# Reading the interface of a minibinder for a CHASE domain-containing protein

The target is a CHASE domain-containing protein from Streptomycetaceae, and the sequence used here may be a single domain of it.

Target sequence: MTTQTWSVLVEIDATNVSDEAHDHVLGALSEYAVNTTTVSNGNLGVILSVTATGVAEAAQIAVALVLAAAPADLSDHPAVGVEVVTEAEQERRAMDTAR

Starting minibinder, 74 residues long: MNEKEKLEIVIRIVNKFLRENGLEEVPPEKIREMHRKRGYDPLAFARALAFRLFPGEEKEKAKKLYRIIKKELQ

This is the structural model for those sequences.
């Protein structure tokens, strides 16, 4: 059974998320190379790297980590989407947009 | 100001902040590589980098670093 690193975007059903909430998530998940963003529909996106054996496990780990890291003002906002790619695929996609 | 120019400002501010805090600077090319692998806009990247450099009990330094960068890029 072989693990690898996955890049996971977790979308939370919350708009206009405060700077303090962003800071809280970034601080709580810093060891997972976390970033936060606003996705196109205005919702909070949390992007992190997780080590897992497959795509389904990566999604489960990432969602659990994000919800556990959520500050009180996000605690009643559900995760509404997850996108998982391998770290290699994320790097390939990032290189394509950089040129 | 384009994305590449913003990233260079981020690198300059991060390394100045590290030096002022008596910490080892990160080679600029390492910071560029980290950004390229993620593909995020430079300000969002800078926020994440600040908390990576100053985790846990050092989070107030992370917030301060991010605020300095945000002010320069806004």

The target's site includes strand residues such as Ser7, Asn35, Thr37 and Ile47, and loop residues such as Ala33 and Val34. One helical stretch contributes Asp19, Asp23 and Leu26, and another Glu87, Gln90 and Glu91.

The structures and binding effects described here may be realistic, but all are computed rather than measured. Each trial mutates the best design so far, called the reference, and is compared with it.

## Trial 1: R38S

R38S, in the binder's second helix, is predicted to be harmful. It trades a long, positive side chain for a short, neutral one. Neither design can be placed reliably on the target, so contacts cannot explain the difference, and the start remains the reference.

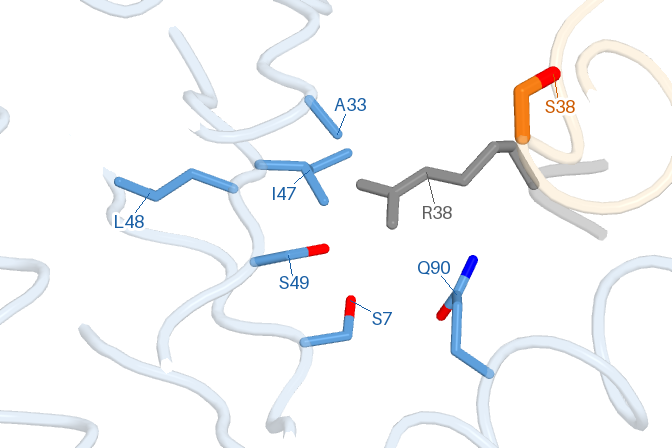
R38S is shown with the old side chain in gray, the new one in orange, and target residues including Ser7, Ile47 and Ser49 in blue. These views use one predicted model apiece and draw its polar contacts as dashes; only those that persist from model to model count as bonds in the text.

## Trial 2: A48G

A48G, in the third helix, comes out far ahead in the prediction and becomes the reference. The binder now has a well-defined placement, with its Gly48 just grazing target Leu26, Val34 and Asn35. Removing alanine's methyl group probably lets the helix approach this surface.

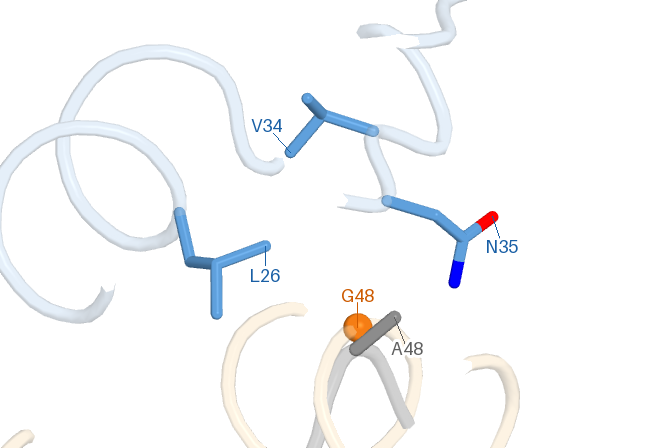
A48G is shown beside target Leu26, Val34 and Asn35.

## Trial 3: Y40L

Y40L, in the loop between the second and third helices, is predicted to be highly beneficial and is kept. Tyrosine rested against target Ile47, while leucine also meets Asn35 and Thr37. The smaller, branched side chain seems to fit these strands better, although binder Ala44 loses its backbone hydrogen bond to Asn35.

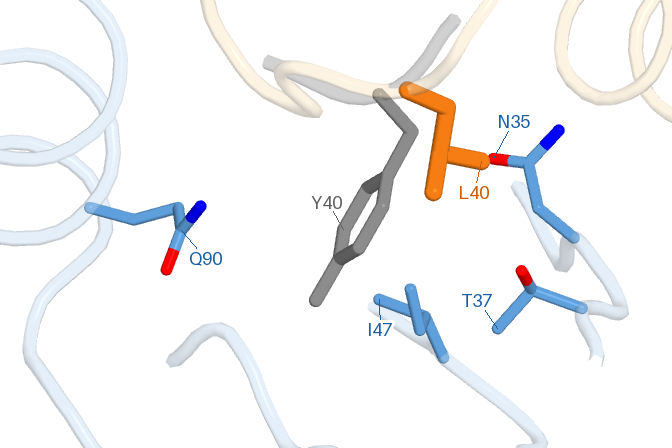
Y40L appears with target Asn35, Thr37, Ile47 and Gln90.

## Trial 4: R36E and K70I

R36E in the second helix and K70I in the fourth are together predicted to be strongly deleterious, so the reference stands. Binder Arg36 formed a salt bridge with target Glu91, whereas glutamate finds no lasting partner. The binder shifts, and its Lys37 loses target Glu87. Charge repulsion is a likely cause, since position 70 has no stable target contact in either form, but neither mutation is tested alone.

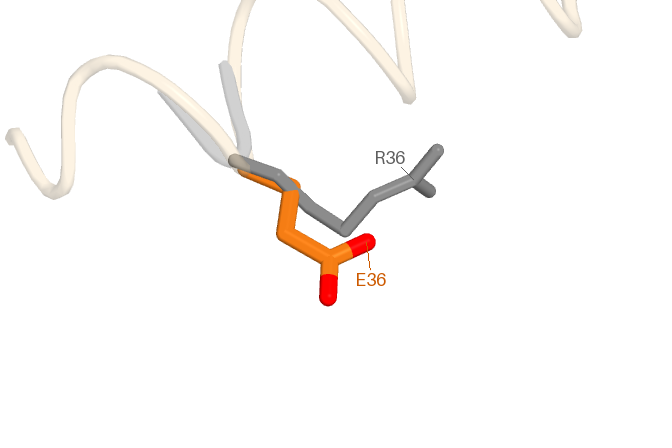
R36E is shown with the old binder overlaid on the new pose and no target residue near enough to draw.

## Trial 5: E33R and A44T

The pair E33R and A44T is predicted to be helpful, and both carry forward. In the binder's second helix, Arg33 makes a salt bridge to target Glu91 where glutamate had no steady partner. In the third, Thr44 lies against target Thr37 and restores the backbone hydrogen bond to Asn35. Binder Arg38 also gains a hydrogen bond to target Ser7, though the binder's Leu40 slips off Thr37. Either mutation could account for the gain.

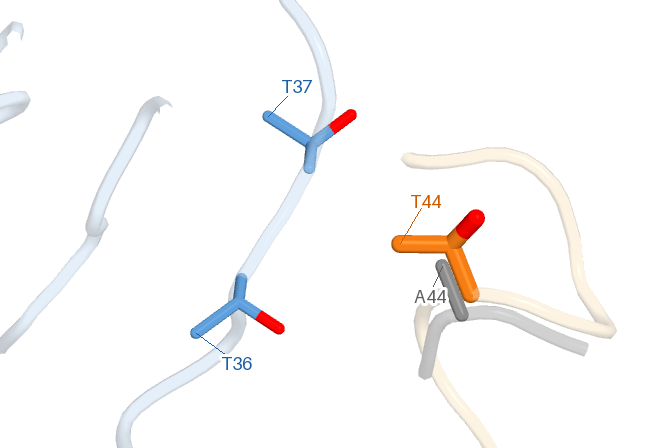
A44T is shown next to target Thr36 and Thr37.

## Trial 6: K63N

K63N, in the fourth helix, comes out behind in the prediction and is dropped. Lysine lay against target Asp23, and asparagine hydrogen-bonds to it instead. A long, positive side chain may suit this acidic neighbor better: a new hydrogen bond is not automatically a gain.

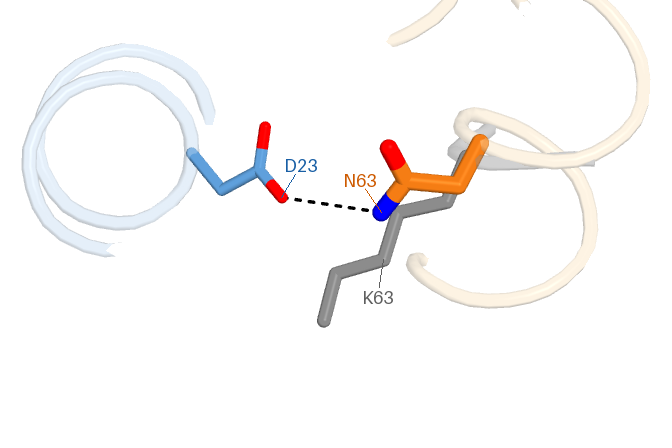
K63N is shown with target Asp23.

## Trial 7: T44K and G48S

T44K and G48S, both in the third helix, are predicted to be very harmful together. Binder Lys44 hydrogen-bonds to target Thr37, and binder Ser48 to target Asn35 and the Val34 backbone. However, the binder's Arg33 and Arg36 lose their salt bridges to Glu91. The added bulk may buy local bonds at the expense of the wider fit.

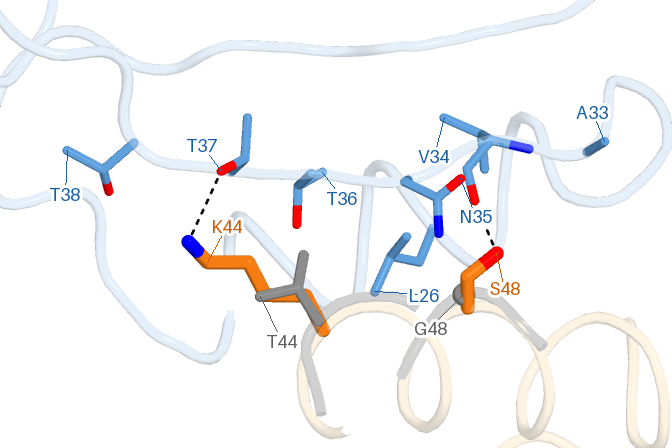
T44K and G48S appear among target residues including Val34, Asn35 and Thr37.

## Trial 8: R33M and R38M

Combining R33M with R38M is predicted to be deleterious. Binder Arg38 hydrogen-bonded to target Ser7, Asn35, Ser49 and the Ala33 backbone, while nestling against Asn35, Ile47 and Leu48. Methionine, which lacks arginine's charge and side-chain donors, keeps only a backbone hydrogen bond to target Gln90. Binder Met33 loses Glu91, and the salt bridges from binder Arg36 and Lys37 also disappear. Both mutations plausibly contribute.

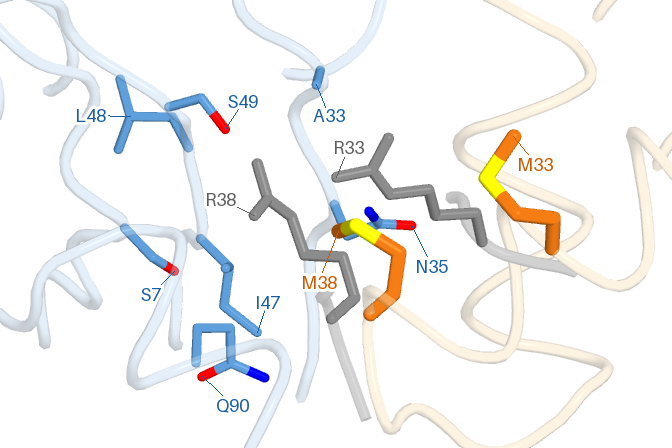
R38M and R33M are shown with target residues including Ser7, Asn35, Ser49 and Gln90.

## Trial 9: K37V and R52W

With K37V in the second helix and R52W in the third, the design comes out ahead in the prediction and becomes the reference. Valine touches target Glu87, giving up lysine's salt bridge to it and contact with Glu91. Binder Arg33 now bridges to Glu87, perhaps compensating, and binder Leu40 regains Thr37. Tryptophan rests on target Ala33, as arginine did. The credit cannot be divided between the mutations.

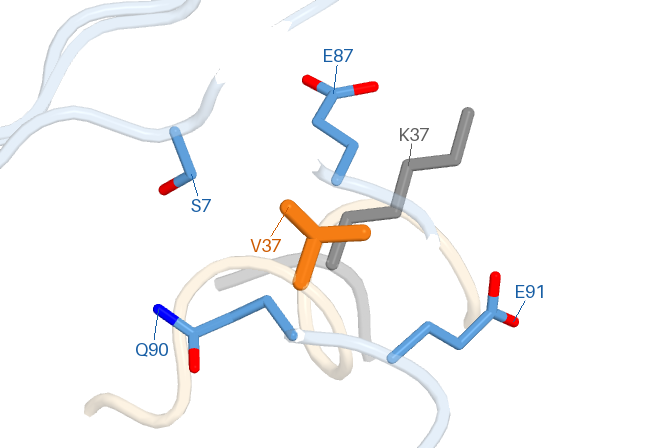
K37V is shown near target Ser7, Glu87, Gln90 and Glu91.

## Trial 10: V37E and L40E

V37E with L40E falls far behind in the prediction, and the binder no longer docks convincingly. The first mutation would put a negative charge beside target Glu87, and the second would put one where leucine covered target Asn35, Thr37 and Ile47. Repulsion and the cost of burying a charge are both reasonable explanations.

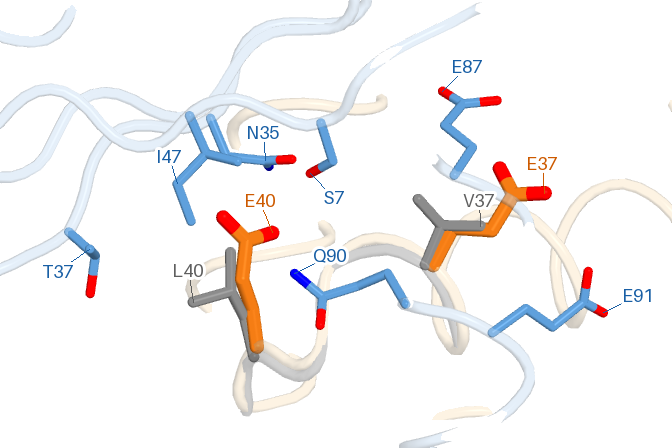
The L40E and V37E variant is overlaid on the earlier pose, with target residues including Thr37, Ile47 and Glu87.

## Trial 11: L40Y and L49R

L40Y and L49R are jointly predicted to be strongly deleterious. Tyrosine keeps target Thr37 and Ile47 but loses Asn35. In the third helix, binder Arg49 hydrogen-bonds to target Asn35, which leucine only brushed, and to the Ala33 and Val34 backbone. Meanwhile, binder Arg33 loses its salt bridges, although Arg38 gains one to target Glu87. Trial 3 casts suspicion on tyrosine, leaving the effect of L49R unknown.

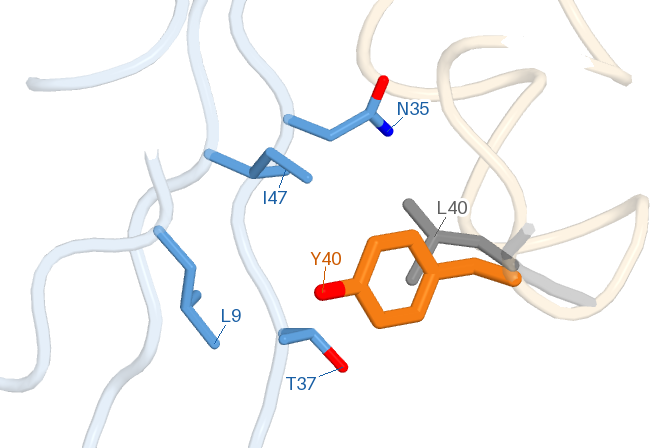
L40Y appears beside target Leu9, Asn35, Thr37 and Ile47.

## Trial 12: F45Y and G48Q

The third-helix mutations F45Y and G48Q are predicted to be very harmful as a pair. Binder position 45 loses its backbone hydrogen bond to target Asn35, while glutamine presses on target Ala33, Val34 and Asn35. Binder Arg38 loses its bond to Ser7, and binder Arg33 its bridge to Glu87. Glutamine may act as a wedge where glycine allowed a close approach.

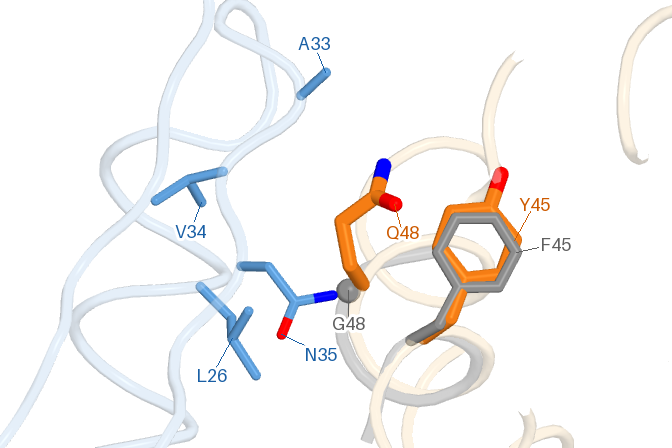
G48Q and F45Y are shown with target Leu26, Ala33, Val34 and Asn35.

## Trial 13: R38F

R38F alone comes out far behind in the prediction, leaving no reliable placement on the target. Phenylalanine is large, but its rigid ring cannot donate arginine's hydrogen bonds to target Ser7, Asn35, Ser49 and the Ala33 backbone. This spot appears to need a polar tip on a long, flexible stem.

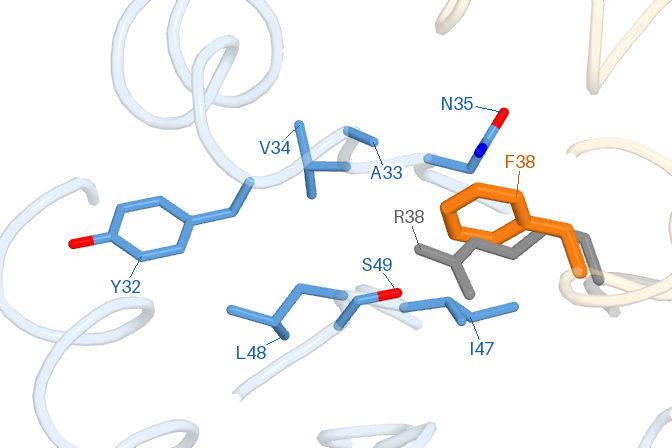
R38F is shown among target residues including Ala33, Asn35, Ile47 and Ser49.

## Trial 14: G48I

G48I is predicted to be highly deleterious, and the binder again lacks a trustworthy placement. Isoleucine's branched side chain probably cannot fit where glycine skimmed target Leu26, Val34 and Asn35. This agrees with trial 2, where even alanine ranked far below glycine.

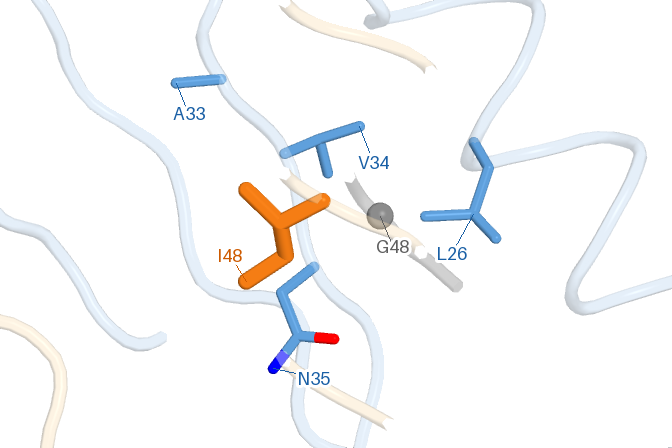
G48I appears with target Leu26, Ala33, Val34 and Asn35.

## Trial 15: L40R

The prediction puts L40R far behind the reference. Arginine still touches target Ile47 but gives up Asn35 and Thr37, and binder Arg33 loses its salt bridge to Glu87. A long, charged side chain seems a poor substitute for compact, nonpolar leucine on these strands.

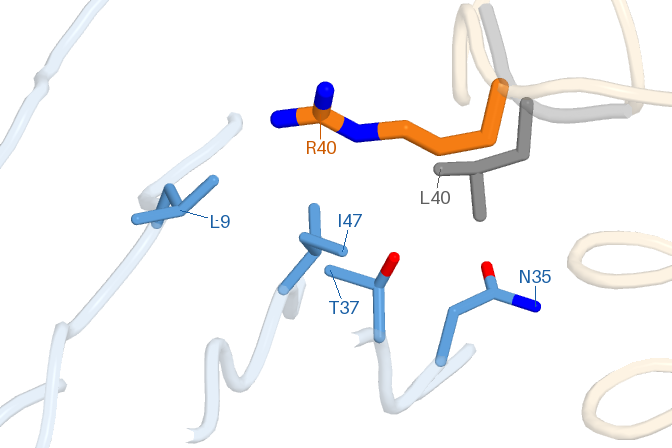
L40R is shown beside target Leu9, Asn35, Thr37 and Ile47.

## Trial 16: V37K and R38L

Together, V37K and R38L are predicted to be very harmful, and no dependable docking remains. Lysine at binder position 37 was compatible with earlier references, so the likelier cause is leucine's inability to replace Arg38's hydrogen bonds, though this trial does not isolate it.

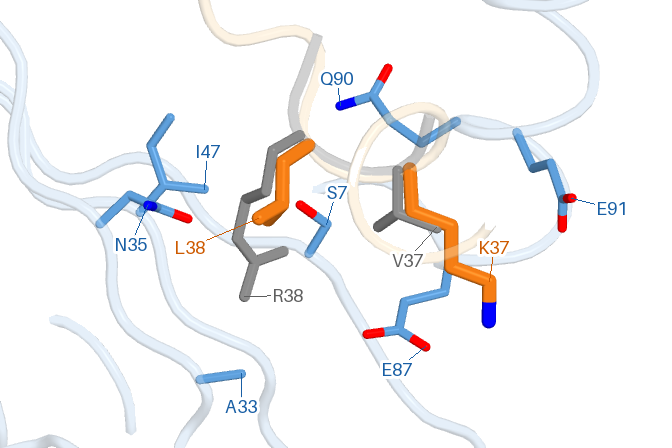
The R38L and V37K variant is overlaid on the earlier pose, with target residues including Ser7, Asn35 and Glu87.

## Trial 17: R38L and F45Q

R38L paired with F45Q is predicted to be strongly deleterious. Binder Leu38 only brushes target Asn35 and Ile47, and binder Gln45 lacks phenylalanine's backbone hydrogen bond to Asn35. Salt bridges from binder Arg33 to target Glu87 and from Arg36 to Glu91 also vanish, suggesting that the strand and helix contacts depend on each other.

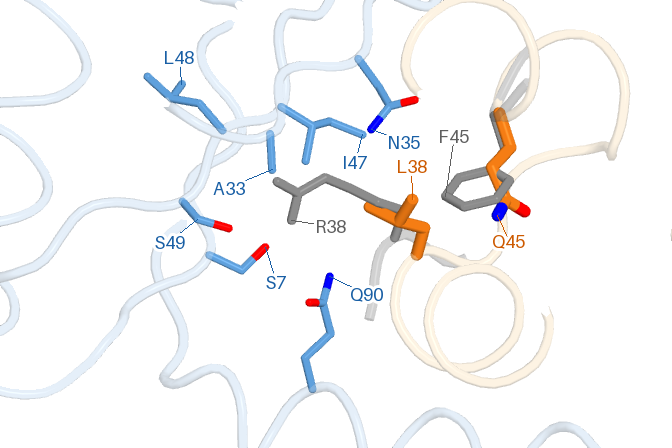
R38L and F45Q are shown with target residues including Ser7, Asn35, Ile47 and Ser49.

## Trial 18: R33K and R47T

R33K with R47T comes out far behind in the prediction. From the third helix, binder Arg47 formed salt bridges with target Asp19 and Asp23, bonded to the Asp19 backbone, and lay against His22 and Leu26. Short, neutral threonine merely grazes target Leu26 and Asn35. Binder Lys33 still touches Glu91 but makes no salt bridge, despite its charge. Losses at either acidic patch could explain the result.

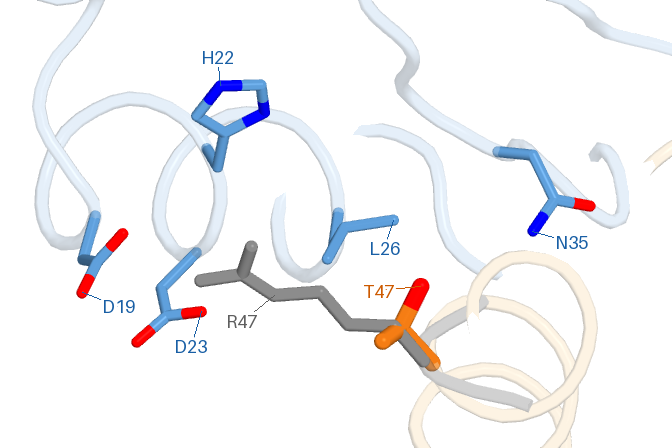
R47T appears with target Asp19, His22, Asp23, Leu26 and Asn35.

## The final design and what the target wants

The best design is the reference from trial 9, carrying E33R, K37V, Y40L, A44T, A48G and R52W. It comes out far ahead of the start in the prediction, with a confidently modelled interface.

Final sequence: MNEKEKLEIVIRIVNKFLRENGLEEVPPEKIRRMHRVRGLDPLTFARGLAFWLFPGEEKEKAKKLYRIIKKELQ

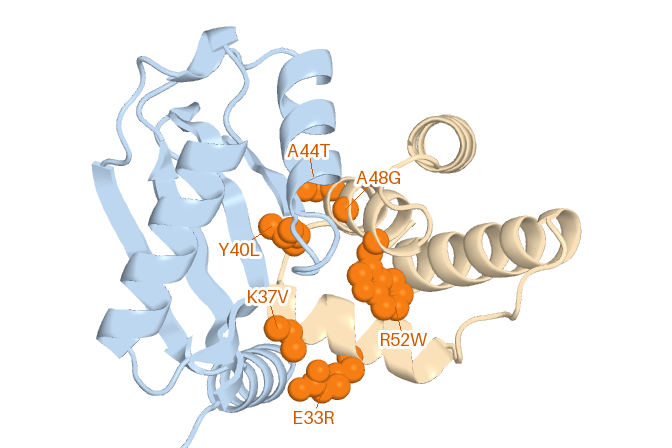
The final complex shows the target in pale blue, the binder in pale orange, and side chains that differ from the start as orange spheres.

The predictions most clearly favor three binder residues, each supported by single mutations. Arginine at 38 hydrogen-bonds into the polar patch around target Ser7, Asn35 and Ser49. Leucine at 40 offers compact, nonpolar packing on the strands. Glycine at 48 appears to leave room for the third helix to sit close.

Around these, the predictions favor positive side chains facing the target's acidic helices: binder Arg33 and Arg36 toward the Glu87 and Glu91 patch, and binder Arg47 and Lys63 toward the Asp19 and Asp23 patch. The evidence for these arginines comes from paired mutations. The modelled interface also uses the binder's Phe45 backbone at target Asn35, its Val37 at Glu87, its Trp52 at Ala33, and its unvaried Phe51 at Asp23, Leu26 and Gly27.

The predictions disfavor anything larger than glycine at binder position 48, short or nonpolar replacements at 38, tyrosine or charged residues at 40, and probably acidic residues facing the target's glutamates. They also argue against adding local hydrogen bonds when the surrounding salt bridges are lost in exchange.